The target is a thioredoxin family protein from a Gemmatimonadota bacterium, possibly one domain of the full protein.

Target sequence: MKSCSVELVYFSGCPNAGLARDNIRAALLEVGRDDRWVEWDQEEAATPARYKPFSSPTVLVNGQDVQDVMGSPGTGMGRSCRAGDTPSVHQIVKAIRGNG

Starting design, a nanobody (VHH): QVQLVESGGGLVQAGGSLKVSCAASGRTDDTVAMAWFRQAPGKEREFVSGILWTDVTLYADSVKGRFTISRDNTKNTVSLQMDSLKPEDTAVYYCAASRWFGTRVPYPSDYDYWGQGTQVTVSS

In silico complex, binder last:
């Protein structure tokens, strides 16, 4: 099974970032992968601009948003943190397996 | 434990090229990210480029398209090829390695191991 990079994109004021971390951890455990991922804080000046339009939290697998199956272009301007929009374990597992 | 030693710094004219290298020794097989940071006088250390355990490469916007990070796993070496250098690239360049799950890539405090740095000076 090929390695996949997992990235969490969030802003520090978003209360849902912790749940996204938990869901990443659970997804990696379910697929039997090592449990490494990296994070980007949208409020950090050094974070590349490409990460700033995403909603918080967003999970990327090999650079692709696990919730963006149709590639819709009308993304928000960052800083959006809607309840219930947190990437689920199922969505993350599907993205990891689809990249295998 | 991981030990990191940078090399390859120097003086170069604007528009020129330079390659800096980071030799890692010790146990490196559980590293999440290896990264280059730089620090100009009077400024905070800032993220430049990184390479994940998956060999995925990452770049700060200021260097994307000009710098190339690469890894040679047989020599445990990470290199940063710096092309089209500008005076604002002048800094001490530091190699760093993280073992933290969920490494916040641009945050120096999330990196466990650091080299001593190598000076890069770009003259106008």
């Amino acid at each position: 099974m090929k390695s996949c990079s997992v990235e969490l994109v969030y802003f520090s004021g978003c209360p849902n970032a912790g749940l996204a971390r938990d869901n990443i951890r659970a997804a990696l455990l379910e697929v039997g992968r090592d449990d490494r991922w990296v994070e980007w804080d949208q409020e950090e000046a050094a974070t590349p601009a490409r990460y700033k339009p995403f909603s918080s939290p967003t999970v990327l697998v090999n650079g692709q948003d696990v919730q963006d199956v149709m590639g819709s272009p009308g993304t928000g301007m960052g800083r959006s943190c809607r309840a219930g929009d947190t990437p689920s374990v199922h969505q993350i597992v599907k993205a990891i397996r689809g990249n295998g | 434990q991981v030990q990191l030693v940078e090399s390859g710094g120097g003086l170069v004219q604007a528009g020129g090229s330079l390659k800096v290298s980071c030799a890692a020794s010790g146990r490196t097989d559980d590293t999440v990210a290896m990264a280059w940071f730089r620090q100009a006088p009077g400024k905070e250390r800032e993220f430049v480029s990184g390479i994940l355990w998956t060999d995925v490469t990452l770049y700060a916007d200021s260097v994307k398209g000009r710098f190339t990070i690469s890894r040679d796993n047989t020599k445990n070496t990470v290199s940063l090829q710096m092309d089209s250098l500008k005076p604002e690239d002048t800094a001490v360049y530091y190699c760093a390695a993280s073992r933290w799950f969920g490494t916040r890539v641009p945050y120096p405090s999330d990196y466990d191991y650091w080299g001593q740095g190598t000076q890069v000076t770009v003259s106008s």

Residues are numbered sequentially along each chain, not by an antibody scheme. All structures and effects on binding here are a model's predictions, and none has been measured.

The nanobody's CDR3 lies along the target stretch from D35 to D41, which runs from a loop into a strand. Binder G102, T103 and V105 form backbone hydrogen bonds with target W37 and E39. Around them, binder F101 rests against target D35, R36 and W37, and binder R104, P106 and Y107 cover the region from target E39 to A46.

CDR1 meets target R36 through T31 and V32. In CDR2, L52, W53, T54 and L58 lie against target V38, R36 and W37, S3, and W40, respectively. Framework F47 also touches target W40, and framework D61 reaches target P48 and A49. Each variant is compared with the parent, the best design up to that point.

## Variant 1: R104T

If R104T is introduced, the predicted verdict for binding is a large improvement. In CDR3, the arginine lies against target E39 without a hydrogen bond, despite their opposite charges. Threonine keeps that contact and hydrogen bonds to target Y10 and E39. A short side chain with a well-placed hydroxyl seems to suit this strand surface better than a long, flexible cation.

Nearby, the backbone bond to target W37 passes from binder G102 to F101, and F101 loses contact with target R36. This variant becomes the parent.

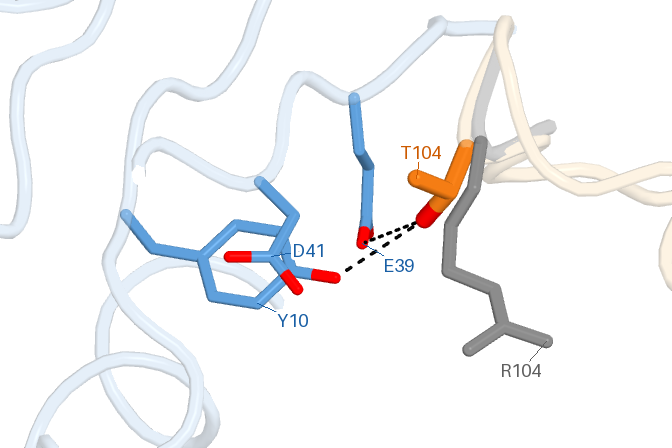
R104T beside target Y10, E39 and D41, with the old side chain gray, the new one orange and target residues blue. Dashes in these pictures mark polar contacts in a single prediction; the text goes by what most predictions agree on, which may be fewer bonds.

## Variant 2: F101L

Due to F101L, the modelled interaction is reinforced. The CDR3 phenylalanine sits against target D35 and W37 and makes a backbone bond to W37. Leucine gives up that bond but touches R36 as well as D35 and W37. Binder G102 regains its backbone bond to W37, while T103 loses its own.

The smaller, more pliable leucine may settle better against this target loop than a flat ring. The new parent carries R104T + F101L.

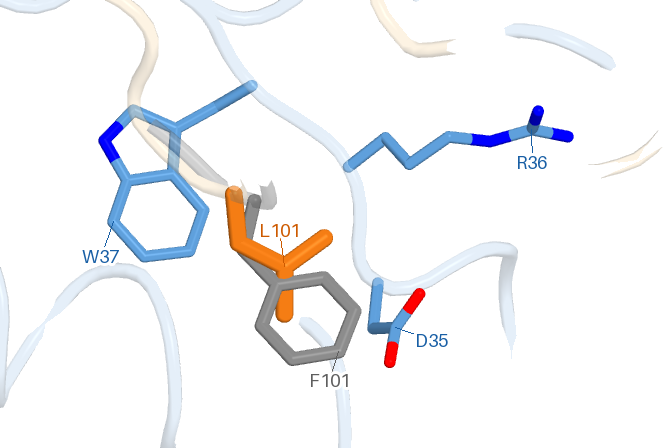
F101L with target D35, R36 and W37.

## Variant 3: P106G

Predicted binding after P106G: greatly reduced. The CDR3 proline lies against target W40 and E44, whereas glycine only grazes E44. Proline offers a nonpolar ring to the tryptophan and also restrains the backbone, so glycine probably costs both contact surface and loop rigidity. The parent keeps P106.

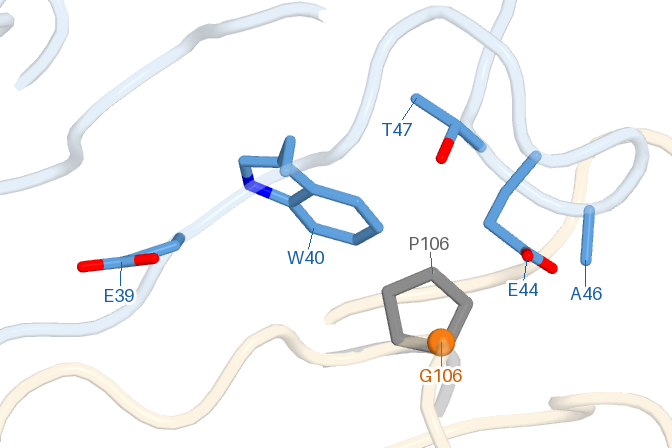
P106G with target E39, W40, E44, A46 and T47.

## Variant 4: L101I

Swapped into the parent, L101I is predicted to impair binding severely. Isoleucine touches the same target residues as leucine, D35, R36 and W37, so the contacts do not explain the drop. Its branch sits closer to the backbone, which might disturb CDR3 just before the pairing with the target. L101 stays.

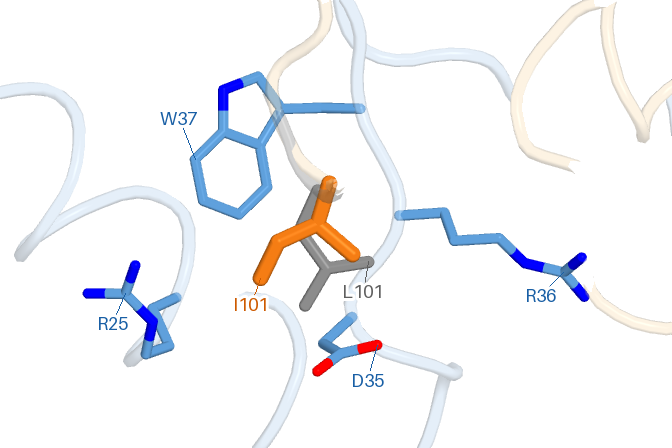
L101I with target R25, D35, R36 and W37.

## Variant 5: Y107W

If Y107W is introduced, binding is expected to suffer badly. In the parent, this CDR3 tyrosine hydrogen bonds to target Y10 and D41 and lies against D41 and E44. The variant has no reliable placement on the target, so its contacts cannot be read. Tryptophan is still aromatic, but it is bulkier and lacks the hydroxyl that probably suits this polar patch. Y107 stays.

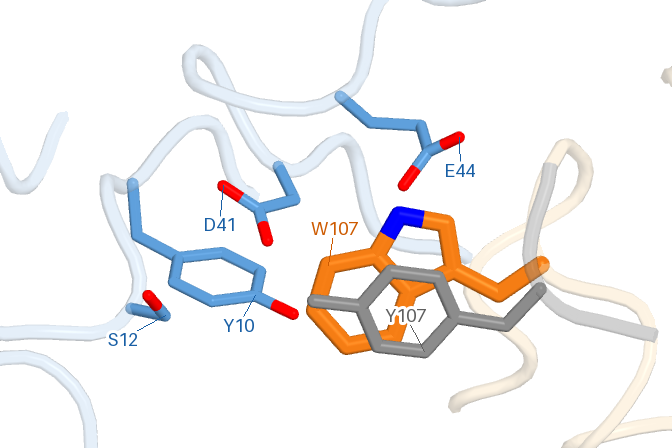
Y107W overlaid on the parent's pose, with target Y10, S12, D41 and E44.

## Variant 6: P106W

Due to P106W, the predicted interaction is heavily undermined. Proline's contacts with target W40 and E44 give way to an uncertain binding mode. Tryptophan offers plenty of nonpolar surface, but may be too large and cannot restrain the backbone as proline does. With the glycine result, this suggests a need for a compact, rigid residue, and the parent keeps its proline.

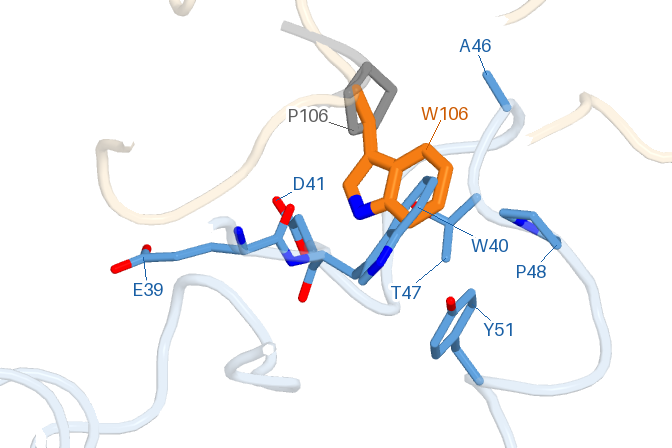
P106W overlaid on the parent's pose, with target W40, A46, P48 and Y51 among the neighbours.

## Variant 7: W53H

Predicted binding after W53H: much weaker. The CDR2 tryptophan rests against target R36 and W37, and with histidine the model cannot settle on a complex. A broad indole ring is a good partner for arginine and aromatic side chains. The smaller, more polar imidazole probably covers too little of them. W53 is retained.

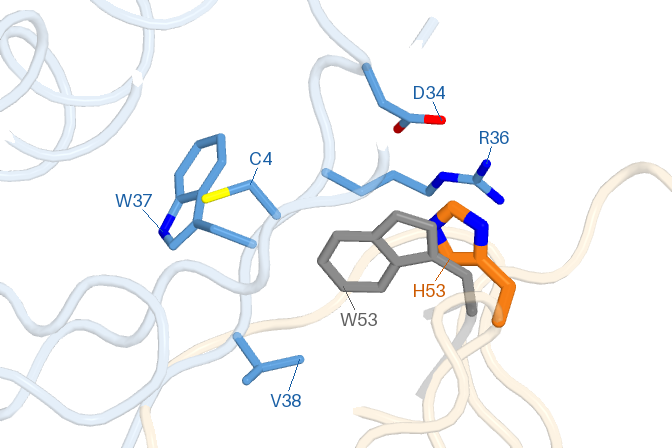
W53H overlaid on the parent's pose, with target C4, D34, R36, W37 and V38.

## Variant 8: T31D

Swapped into the parent, T31D sharply lowers predicted binding. This CDR1 threonine hydrogen bonds to target R36 through its backbone, and the aspartate variant yields no dependable pose. An acid near arginine looks attractive, but target D34 and D35 are close by, as are binder D29 and D30. Charge repulsion or a change in CDR1 shape could be responsible. T31 stays.

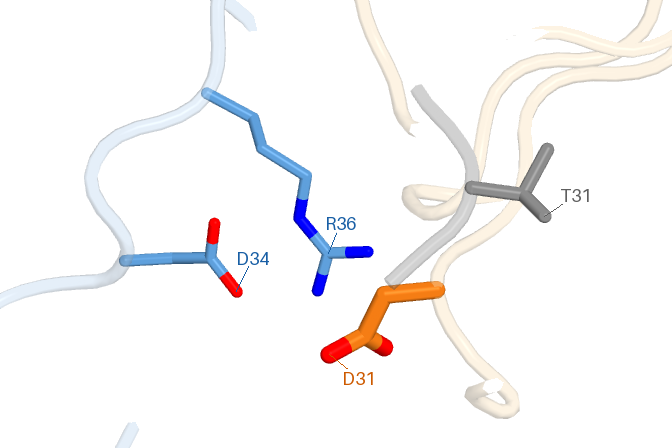
T31D overlaid on the parent's pose, with target D34 and R36.

## Variant 9: T104D

If T104D is introduced, the computed verdict for binding is a large impairment. In the current parent, T104 hydrogen bonds to target Y10 and lies against E39 and W40. The aspartate variant cannot be placed with confidence. It would bring a negative charge beside target E39 and near D41, where repulsion is likely. The parent keeps T104.

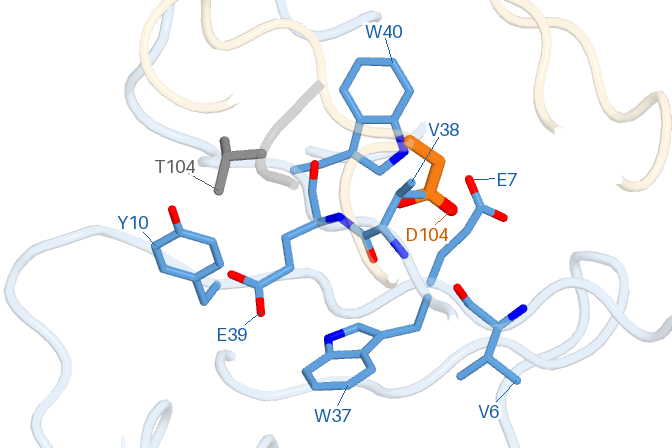
T104D overlaid on the parent's pose, with target E7, Y10, E39 and W40 among the neighbours.

## Variant 10: G102S

Due to G102S, the modelled interaction is greatly weakened. The CDR3 glycine pairs its backbone with that of target W37, and with serine no convincing complex emerges. Glycine takes up little room and allows backbone angles that other residues resist, so even a small side chain may obstruct this close approach. G102 is retained.

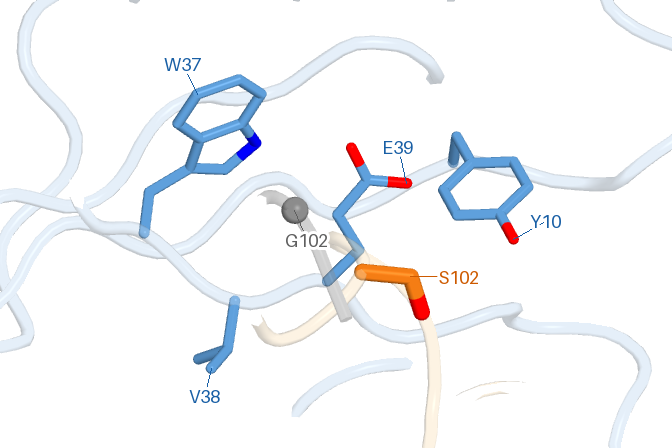
G102S overlaid on the parent's pose, with target Y10, W37, V38 and E39.

## Variant 11: Y107E

Predicted binding after Y107E: far poorer. Tyrosine's hydrogen bonds to target Y10 and D41 have no readable counterpart, since the variant's pose is uncertain. Glutamate removes the ring and would put a negative charge next to target D41 and E44. Alongside the tryptophan result, this suggests that the site favors a neutral ring tipped with a hydroxyl. Y107 stays.

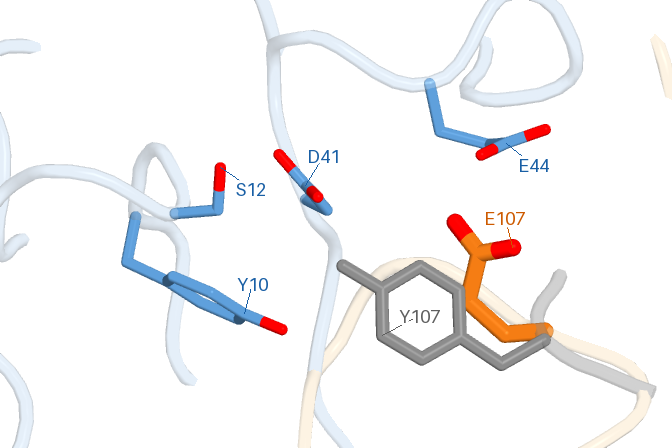
Y107E overlaid on the parent's pose, with target Y10, S12, D41 and E44.

## Variant 12: T54W

Swapped into the parent, T54W is expected to damage binding considerably. The CDR2 threonine touches S3 and S5 near the target's N-terminus, while the tryptophan variant has no trustworthy pose. A large, mostly nonpolar ring is plausibly a poor match for these small polar residues. T54 is retained.

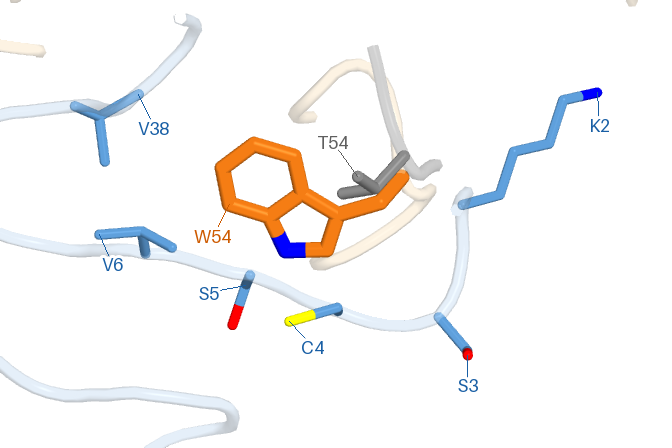
T54W with target K2, S3, C4, S5, V6 and V38.

## Variant 13: L52G

If L52G is introduced, a large loss of binding is predicted. The CDR2 leucine makes a nonpolar contact with V38 on the target strand, and with glycine the binder's position becomes uncertain. Removing the side chain probably leaves a gap over the valine and may loosen CDR2. The parent keeps L52.

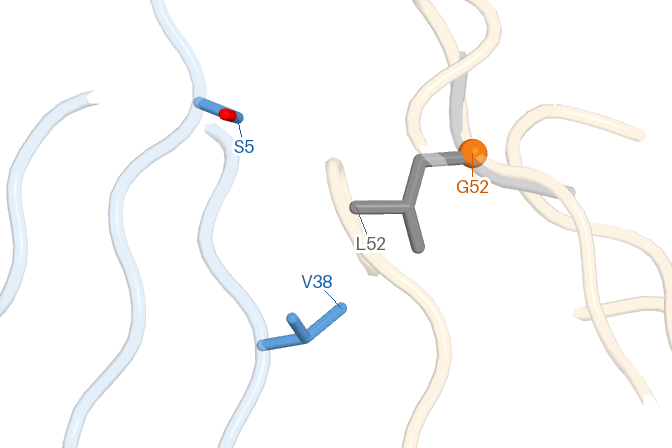
L52G overlaid on the parent's pose, with target S5 and V38.

## Variant 14: T104S

Due to T104S, the predicted interaction is undermined. Threonine's hydrogen bond to target Y10 and its contacts with E39 and W40 dwindle to a light brush against Y10, E39 and D41. Binder P106 gains a contact with target A46, but this does not make up the difference.

Serine keeps the hydroxyl and lacks only the methyl group. That methyl therefore seems to supply contact surface and help orient the hydroxyl. T104 stays.

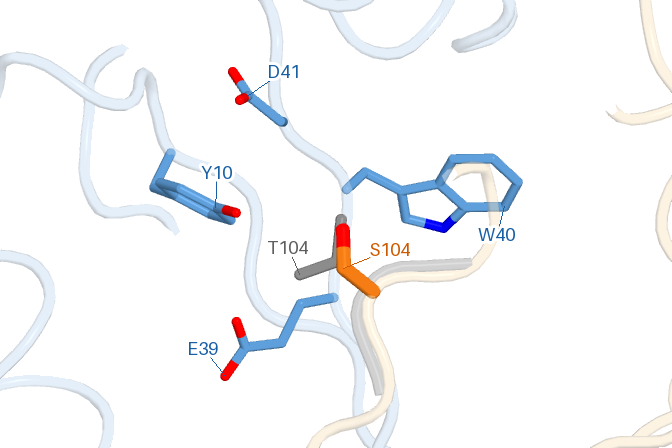
T104S with target Y10, E39, W40 and D41.

## Variant 15: T104I

Predicted binding after T104I: greatly reduced. The model finds no secure arrangement for this variant. Isoleucine is branched like threonine, but it is larger and its side chain cannot hydrogen bond to target Y10. Taken with arginine, aspartate and serine, it suggests that position 104 needs small size, neutrality, a branch and a hydroxyl together. T104 is retained.

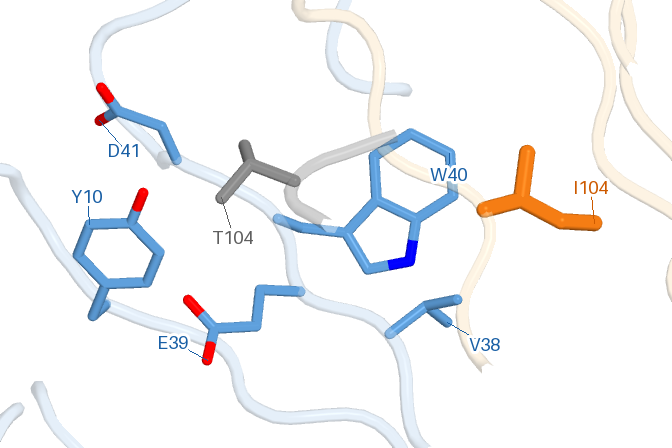
T104I overlaid on the parent's pose, with target Y10, V38, E39, W40 and D41.

## Variant 16: L52S

Swapped into the parent, L52S strongly impairs computed binding. Leucine covers target V38, whereas the serine variant has no well-defined pose. Serine is short and polar, a poor partner for valine. Like glycine, it points to a need for nonpolar bulk here, and L52 stays.

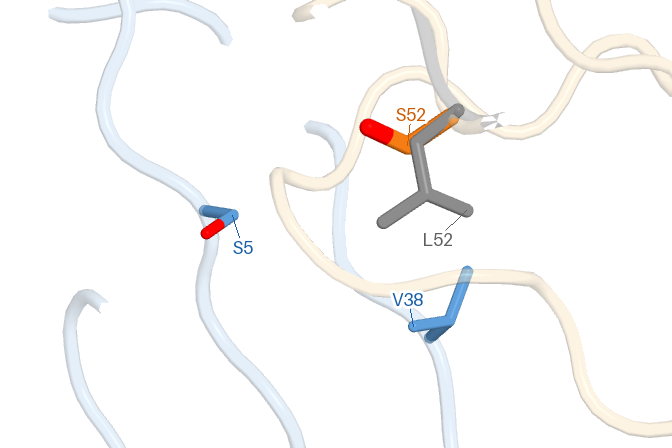
L52S overlaid on the parent's pose, with target S5 and V38.

## Variant 17: T54I

If T54I is introduced, binding is predicted to fall steeply. Threonine touches target S3 and S5, while isoleucine retains only S5. That lost contact alone hardly explains so large a drop. Both isoleucine and tryptophan add bulk and remove the hydroxyl, so a small polar residue appears to fit best. The parent keeps T54.

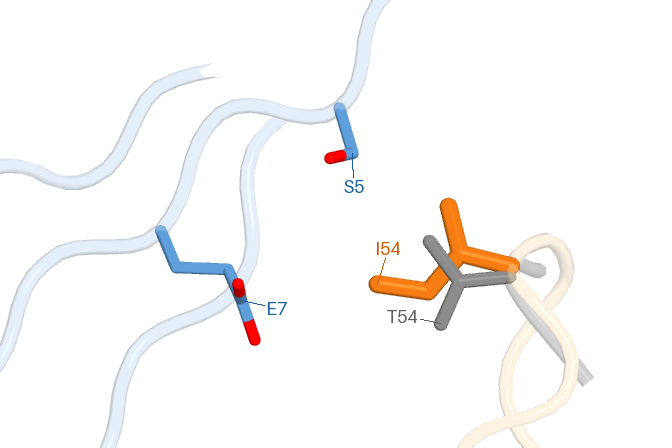
T54I with target S5 and E7, the parent overlaid on the variant's pose.

## Variant 18: W53R

Due to W53R, the modelled interaction is severely undermined. Tryptophan lies against target R36 and W37, and the arginine variant cannot be positioned reliably. Arginine loses the aromatic surface and would bring a positive charge near R36. Since histidine also fares poorly, the large ring is probably what matters. W53 stays.

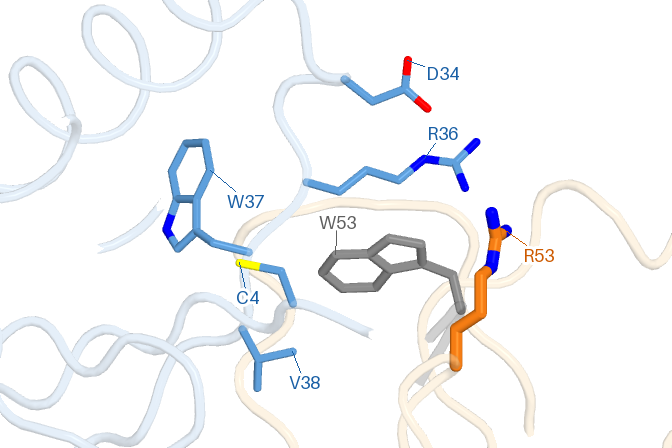
W53R with target C4, D34, R36, W37 and V38.

## The final design

The best design overall is variant 2, carrying R104T + F101L. Its predicted binding is far better than that of the starting design, and the modelled interface is of moderate confidence.

Final sequence: QVQLVESGGGLVQAGGSLKVSCAASGRTDDTVAMAWFRQAPGKEREFVSGILWTDVTLYADSVKGRFTISRDNTKNTVSLQMDSLKPEDTAVYYCAASRWLGTTVPYPSDYDYWGQGTQVTVSS

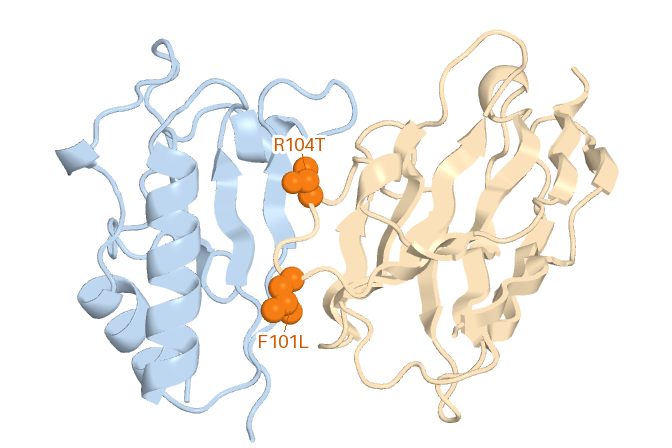
The whole final complex, with the target pale blue, the binder pale orange and the side chains that differ from the start as orange spheres.

## What this target wants

The predictions favor a CDR3 that pairs its backbone with target W37 and E39, through binder G102, T103 and V105, with glycine preferred to serine at 102. Leucine at 101 fits target D35, R36 and W37 better than phenylalanine or isoleucine. Threonine at 104 and tyrosine at 107 offer neutral hydrogen bonding groups to the region of target Y10 and D41, and a compact proline at 106 lies against target W40 and E44.

In CDR2, the predictions favor nonpolar leucine at 52 over target V38, a broad tryptophan at 53 against target R36 and W37, and a small polar threonine at 54 beside target S3 and S5. In CDR1, threonine is preferred to aspartate at 31, near target R36. Binder F47, L58 and V105 surround target W40, but they are not varied here, so their preferences remain open.

The changes to avoid, on these predictions, are acids at binder 31, 104 and 107, arginine at 53 and 104, added bulk at 54, 102, 104, 106 and 107, and smaller side chains at 52, 53, 104 and 106. Even close substitutes, such as isoleucine for L101 or serine for T104, are expected to weaken binding.